# A minibinder against a bacterial RimK-type ATP-grasp domain

The binder covers a broad surface on a bacterial ATP-grasp fold protein of the RimK type. On one side lies a helix with exposed aliphatic side chains, bordered by charged and polar ones. Beside it are loops offering phenylalanine rings and backbone groups, and beyond those, several strands. The binder has 64 residues and forms four helices.

Target sequence: MKEAGLPFPHTWSFPSLENVLGQHGVLSTLRFPLMIKSRYSHRGDVVDKVHNVEQLRALAGQWSHEPFILQEFAHGDGWDIKLWVIDQQSFAARRRTPLDANVPTEDFPIPREKLPSAWRSIALEIGRVFNLRLYGVDLIMAQQGPLIVDVNSFPGFRVVAGAEGALISLIERLVEERQVAV

Starting binder sequence: MTRKELIRKRAKELLADPETAKAVAKYKKKPGNDLEDVVEVVAEFYEKQEEKLSLEGIYEKLNQ

Backbone model:
Amino acid sequence: MKEAGLPFPHTWSFPSLENVLGQHGVLSTLRFPLMIKSRYSHRGDVVDKVHNVEQLRALAGQWSHEPFILQEFAHGDGWDIKLWVIDQQSFAARRRTPLDANVPTEDFPIPREKLPSAWRSIALEIGRVFNLRLYGVDLIMAQQGPLIVDVNSFPGFRVVAGAEGALISLIERLVEERQVAV
Amino acid sequence: MTRKELIRKRAKELLADPETAKAVAKYKKKPGNDLEDVVEVVAEFYEKQEEKLSLEGIYEKLNQ
């Protein structure tokens, strides 16, 4: 992402899979493996790793006419970092990177006082750039530093101690804001 | 299940939490503040958040 220097992996956007598959020049510049994400999925619902053009073509039967992104695959250190932001309050946990995306691993909460300032800054800046108040951010630790691999609007609430109070306060403010806007 | 139905389900699950329900109970006595109204407030908030994170929304930000 160009805005605010947020550490996203290299990302390409295309209006359709048929669009990119018909562009032989673009195909020859792709460096696999890549992550593919589709707009018709819920955030993170249809996310796949493709190792070559043939795997990309195999997805075309399902996604051929919908917008998608391709994103550089980033190698982490074996840990995913889960961040939750609730009205500018940040909460975090580490999770072992699962070998199978469908097999959950245990979260290890990071005490708020031990949250690295760089991670907190990344999380808060996403809220500023996208104008968000309640969101989750998934980071991995790549060789050159943290990379953002997902931003989502339905973060899990039960994993992180202390987040419940912030969430309740946000709900109270939302109700109050509706009453004032009348 | 549609996306809207999923969002409403998530809002109801959140508000069914005992501590959350207790916190918002003080608003139920005012006109327009019953539980279904609070569910709608939360669901509308989630919908707006989701629109900002849609692939189209991200694509627009990348093209600014």

All the structures and binding effects described here come from computation, and none has been measured. Each mutant is made from, and compared with, the best design so far, which I call the template. Replacements are always in the binder.

1. If V41F and E50L are made, the binder is predicted to bind the target far worse. In the template, Val41 in helix 3 lies against the target's Leu174, Val175 and Arg178, while Glu50, farther along, hydrogen-bonds to target Ser153. The mutant cannot be placed reliably on the target. The ring may be too bulky, and leucine cannot make that hydrogen bond, but the two effects are inseparable here. The starting design remains the template.

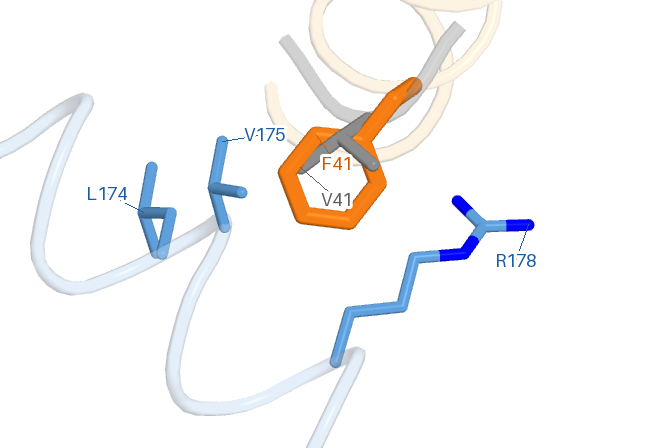
V41F beside target Leu174, Val175 and Arg178, with the old side chain in gray, the new one in orange and the target's residues in blue. The close-ups each come from a single predicted structure, whose polar contacts are dashed; the discussion ignores those that don't recur across predictions.

2. With T20V and V41I, the modelled complex seems more tightly bound. Ile41 keeps the same target partners, Leu174, Val175 and Arg178, and its extra carbon may fill that greasy spot better. In helix 2, Thr20 only grazes target Ile168 and Ile171; valine, without the hydroxyl, grazes these and Leu167. The binder's Asp17 also comes near the like-charged target Glu164. Either replacement could account for the gain, and both enter the template.

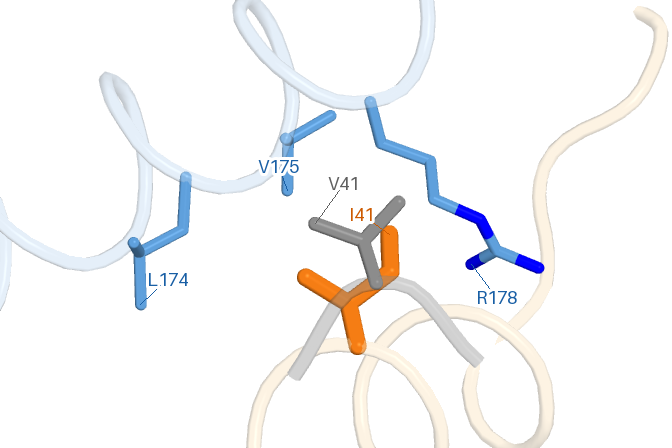
V41I with target Leu174, Val175 and Arg178.

3. The Y27N, Q49V variant is predicted to lose a great deal of affinity. Tyr27 in helix 2 rests on target Glu172 and Val175. Gln49 in helix 3 leans on target Leu132 and hydrogen-bonds to the backbone of Arg133, Leu134 and Ser153. Valine cannot make those side-chain bonds, and asparagine is much smaller than tyrosine. No dependable complex emerges, so the blame cannot be divided. The template stays.

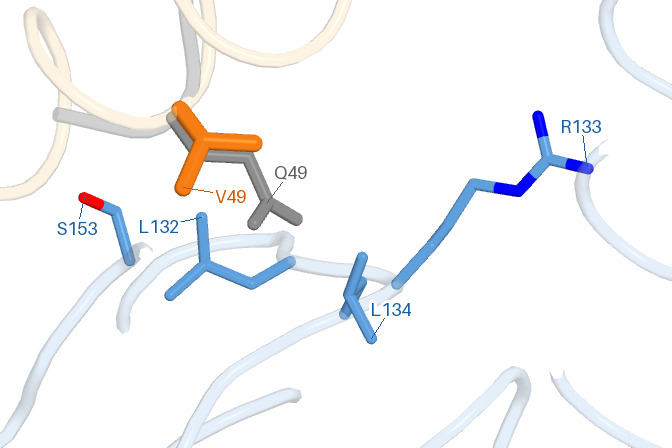
Q49V with target Leu132, Arg133, Leu134 and Ser153.

4. Under V42A, the interface is expected to become weaker. Val42 in helix 3 just brushes target Ile171, and alanine makes no persistent contact. So marginal a contact hardly explains the loss; valine may also support the binder's own packing behind the interface. Val42 is retained.

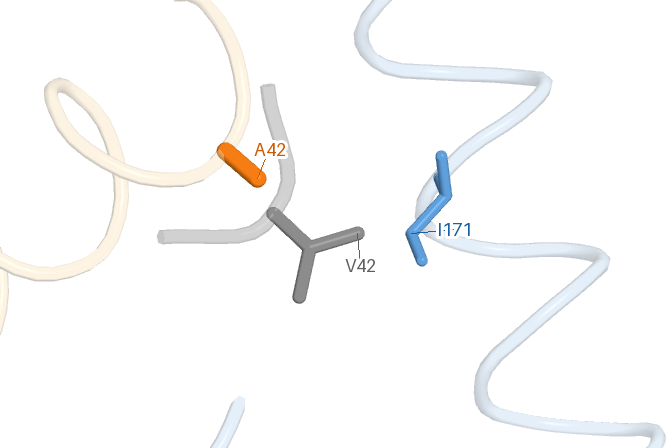
V42A with target Ile171.

5. If R10K is made, the binder should bind about equally well, by prediction. Arg10 in helix 1 lies on the ring of target Phe154, and lysine does likewise. A long, positively charged side chain seems sufficient, with no particular need for the guanidinium group. Without a gain, the template keeps arginine.

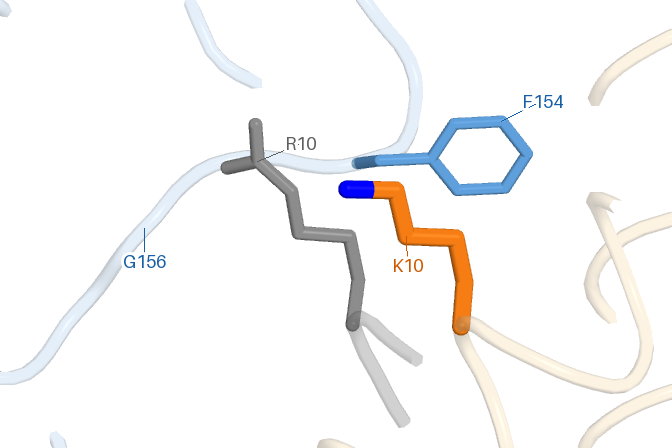
R10K with target Phe154 and Gly156.

6. With Y46L, the computed complex seems about as tightly bound. Tyr46 in helix 3 touches target Leu134 and Phe154 and hydrogen-bonds to the backbone of Pro155; leucine keeps only Phe154. Elsewhere, the binder's Val42 settles on target Ile171 and its Asn63 on Thr11, while its Arg3 loses both a salt bridge to Asp45 and a like-charge approach to Arg39. The tyrosine's hydrogen bond appears dispensable, but leucine is not adopted.

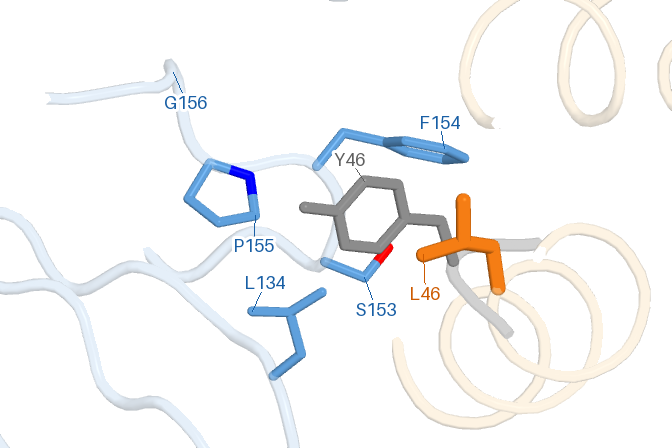
Y46L with target Leu134, Phe154 and Pro155.

7. The L62M variant roughly keeps its predicted affinity. Leu62 in helix 4 sits on target Phe8, and the longer methionine reaches Thr11 too. The binder's Arg3 and Leu14 pick up packing on target Asp45 and Ile171, respectively, but its Lys61 loses a hydrogen bond to the Val129 backbone. Either hydrophobic residue seems to serve, and the template is unchanged.

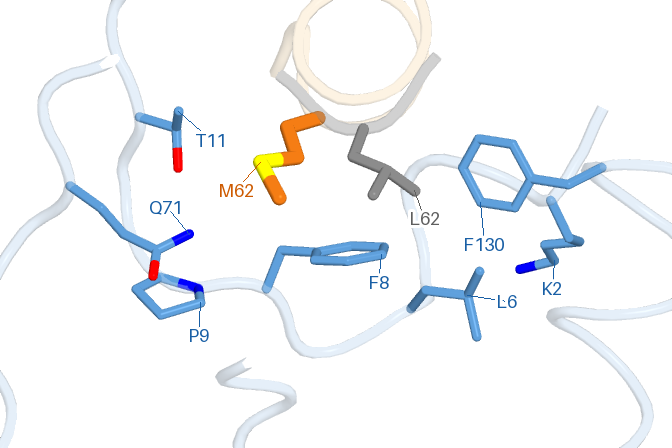
L62M with target Phe8, Thr11 and Phe130.

8. Under K26E and L55I, the modelled interface becomes neither clearly stronger nor weaker. The charge reversal in helix 2 removes Lys26's salt bridge to target Glu172. In helix 4, Leu55 touches target Ser38, Arg39 and Ile69, whereas isoleucine finds no stable partner. The binder's Asn33 also loses its hydrogen bond to target Gln179. The contacts do not explain why this costs so little; perhaps all are peripheral. Neither replacement is kept.

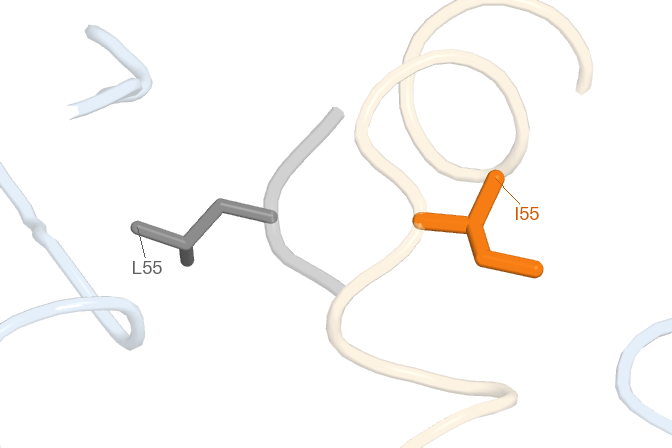
L55I, with the old binder laid onto the new pose and no target residue near enough to draw.

9. If I41E and Y59W are made, the binder is predicted to bind worse. Glu41 forms a salt bridge with target Arg178 and still touches Leu174, but gives up Val175. In helix 4, Tyr59 rests on target Ser13, while tryptophan lies on Phe8, Thr11 and Ile69 instead. Contacts appear elsewhere too, including a hydrogen bond from the binder's Tyr27 to target Glu176. A carboxylate beside hydrophobic residues may cost more than its salt bridge returns, though the tryptophan could also be responsible. The template stands.

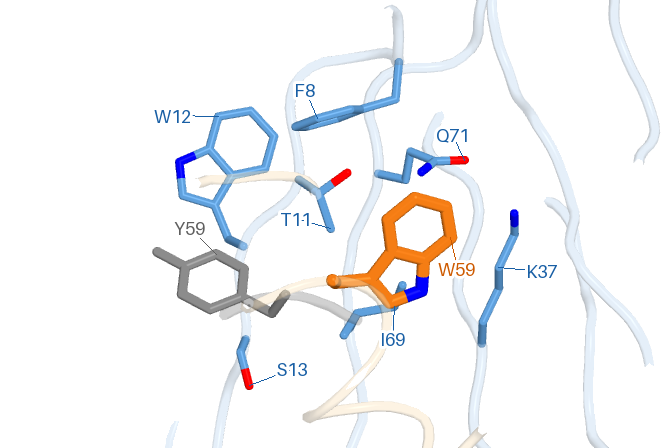
Y59W with target Phe8, Thr11, Ser13 and Ile69.

10. With E19P and L53P, the predicted complex seems more loosely bound. Position 19 in helix 2 touches target Glu164 either way. Leu53, at the end of helix 3, nestles among target Phe130, Leu132, Val151 and Ser153, and its backbone hydrogen-bonds to Arg39. Proline only skims Phe130. The binder shifts on the target, and its Ile7 leaves Phe154. Losing the leucine's packing is the likelier cause, although neither proline is tested alone. Both are dropped.

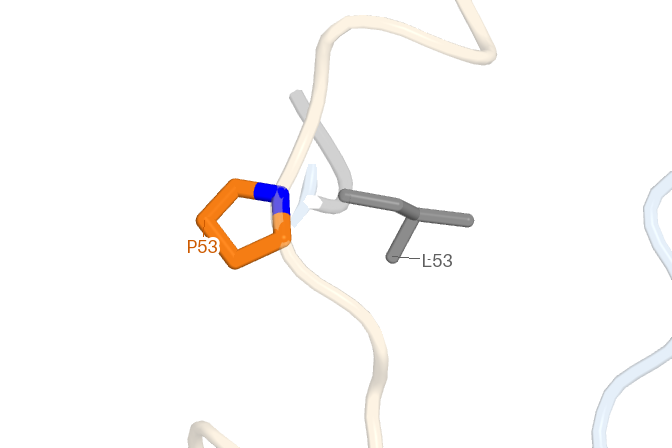
L53P, with the old binder superposed on the new pose and no target residue close enough to show.

11. The N33Q, E50P variant loses much of its computed affinity. Asn33, in the loop after helix 2, hydrogen-bonds to target Gln179, while glutamine makes only glancing contact with Gln179 and Val175. Glu50 has a salt bridge to target Arg39 and a hydrogen bond to Ser153; proline trades these for contact with Leu132 and may distort helix 3. The salt bridges of the binder's Arg3 and Lys26 also disappear. As in mutant 1, removing Glu50 accompanies a large loss, which suggests, without proving, that its polar contacts matter. Nothing is carried forward.

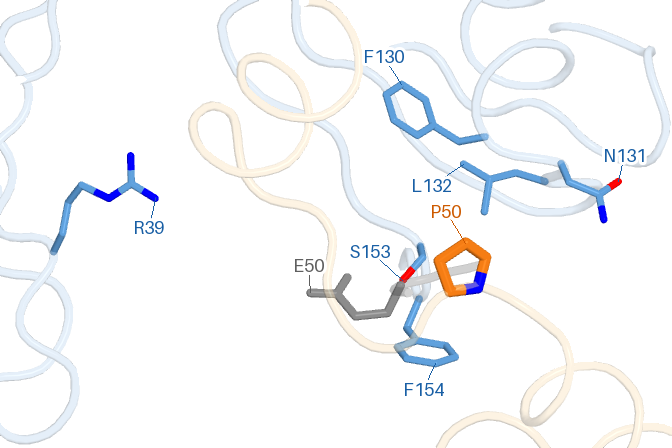
E50P with target Arg39, Leu132 and Ser153.

12. Under D17M, the interface is predicted to become stronger. Asp17, in the loop after helix 1, holds its negative charge close to target Glu164. Methionine instead packs against Phe157, Glu164 and Leu167, and the binder's Leu14 gains contact with target Ile171. This single replacement probably both relieves repulsion and covers exposed hydrophobic surface. Met17 joins the template.

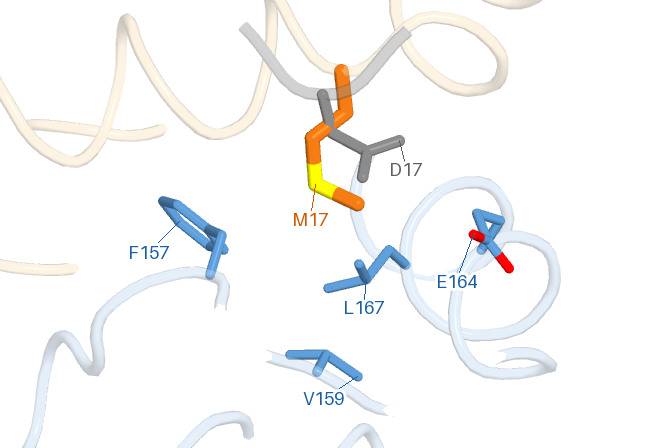
D17M with target Phe157, Glu164 and Leu167.

13. If L6V and V38W are made, the binder is expected to bind about as well as before. Leu6 in helix 1 touches target Phe154, which the shorter valine no longer holds. Val38 in helix 3 rests on target Val175, and tryptophan extends to Ile171 as well. The binder's Arg3 loses its contacts with target Asp45 and Phe154, and its proximity to Arg39. Gains and losses may cancel, or both positions may be tolerant. The template is unchanged.

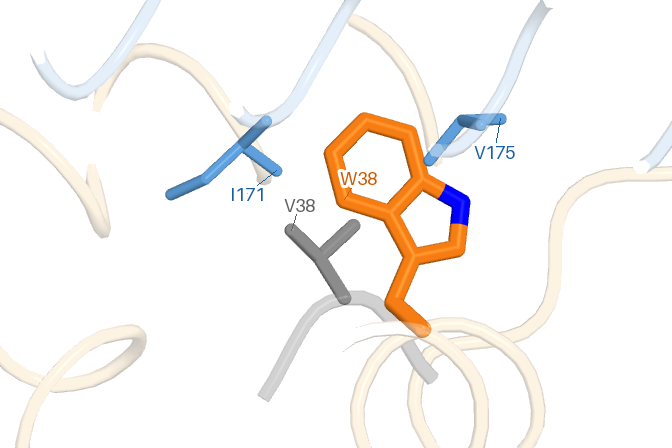
V38W with target Ile171 and Val175.

14. With I41Q and K52T, the modelled complex seems less tightly bound. Gln41 keeps target Val175 and Arg178 but loses Leu174, and the binder's Phe45 loses Leu170. Lys52 in helix 3 lies along target Asn131 and Leu132, hydrogen-bonding to the Asn131 backbone; threonine bonds to the Phe130 backbone instead, without that packing. The result echoes mutant 9, with its polar residue at 41, but shortening Lys52 could matter as much. Neither replacement is adopted.

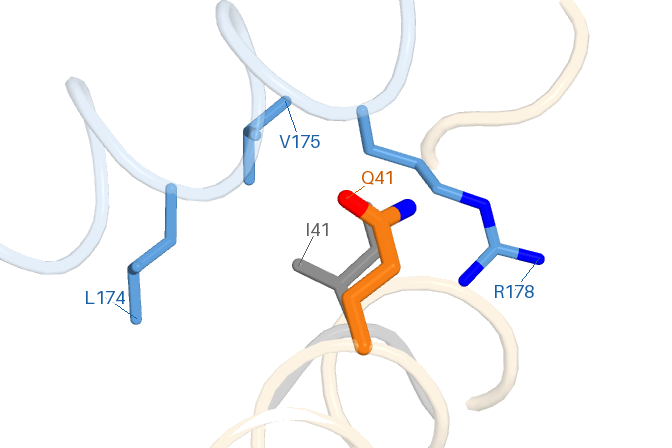
I41Q with target Leu174, Val175 and Arg178.

15. The Y27H, N33Y variant gains predicted affinity. Tyr27 simply rests on target Glu172, whereas histidine hydrogen-bonds to it. Asn33, which in this template only grazes target Val175 and Gln179, gives way to a ring that packs on Val175. The backbone of the binder's Pro31 also gains a hydrogen bond to target Gln179. A donor for the carboxylate and a nonpolar face for the valine both make chemical sense, but their shares are unknown. Both enter the template.

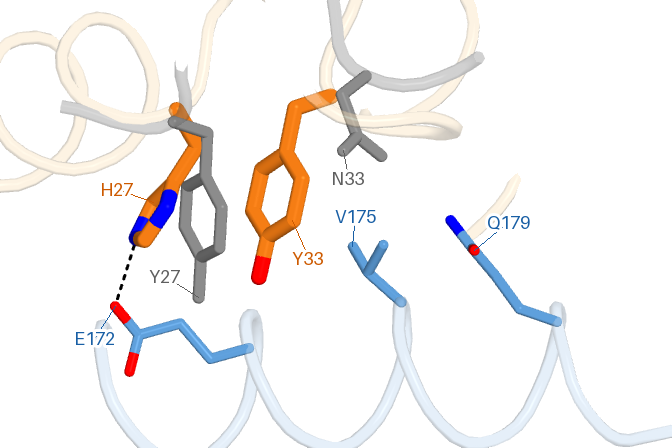
Y27H and N33Y with target Glu172, Val175 and Gln179.

16. Under L6Y and K52R, the computed interface stays about as strong. Tyr6 lies on target Phe154, as leucine does. Arg52 preserves the packing and backbone hydrogen bond at target Asn131 but loses Leu132. Small exchanges occur elsewhere, with the binder's Leu14 moving from target Ile171 to Phe157. These replacements seem to preserve the main interactions, and the template is left as it is.

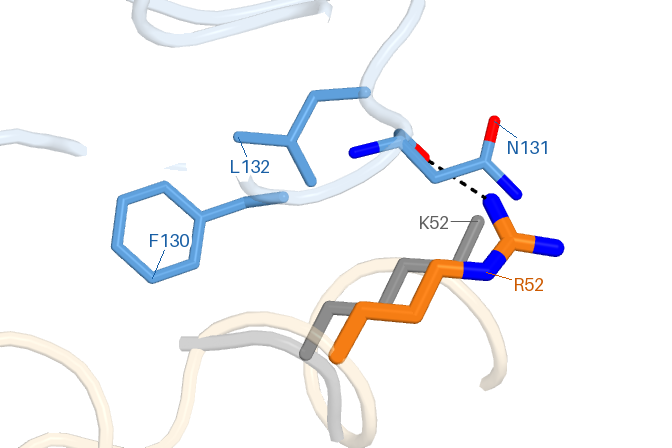
K52R with target Phe130, Asn131 and Leu132.

The best design overall is mutant 15, which carries D17M, T20V, Y27H, N33Y and V41I. It is predicted to bind far better than the starting design, and its interface is modelled with confidence.

Final binder sequence: MTRKELIRKRAKELLAMPEVAKAVAKHKKKPGYDLEDVVEIVAEFYEKQEEKLSLEGIYEKLNQ

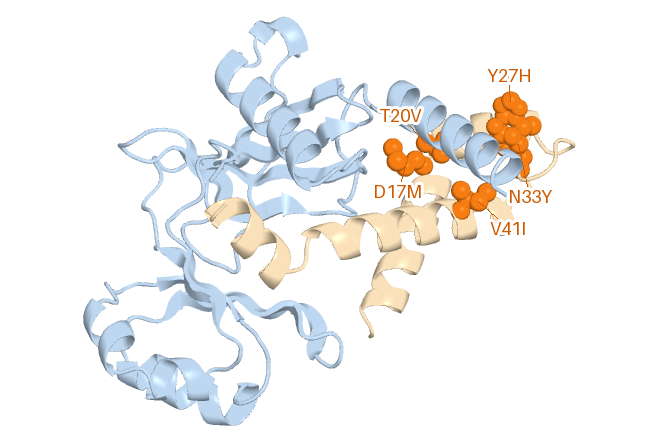
The whole final complex, with the target in pale blue, the binder in pale orange and the side chains that differ from the start as orange spheres.

The predictions favor hydrophobic cover along the target helix from Leu167 to Val175. In the binder, that means methionine at 17, a medium aliphatic residue such as isoleucine at 41, and valine rather than alanine at 42. Leu14 and Phe45 also pack here, though neither is varied. Toward the helix's far end, the favored pairing is a hydrogen-bonding histidine at 27, facing target Glu172, with an aromatic ring at 33, over Val175.

At the target's loops, the predictions favor keeping the binder's Gln49 for backbone hydrogen bonds, Glu50 for Ser153, a long basic residue at 52 for Asn131, and Leu53 for the patch around Phe130 and Leu132. That evidence comes from paired replacements. Binder positions 6, 10 and 46 around target Phe154 appear more forgiving, as do 26, 38, 55 and 62. The modelled results argue against an acid at 17, next to target Glu164, and, less firmly, against polar or bulky aromatic residues at 41 and proline in helix 3.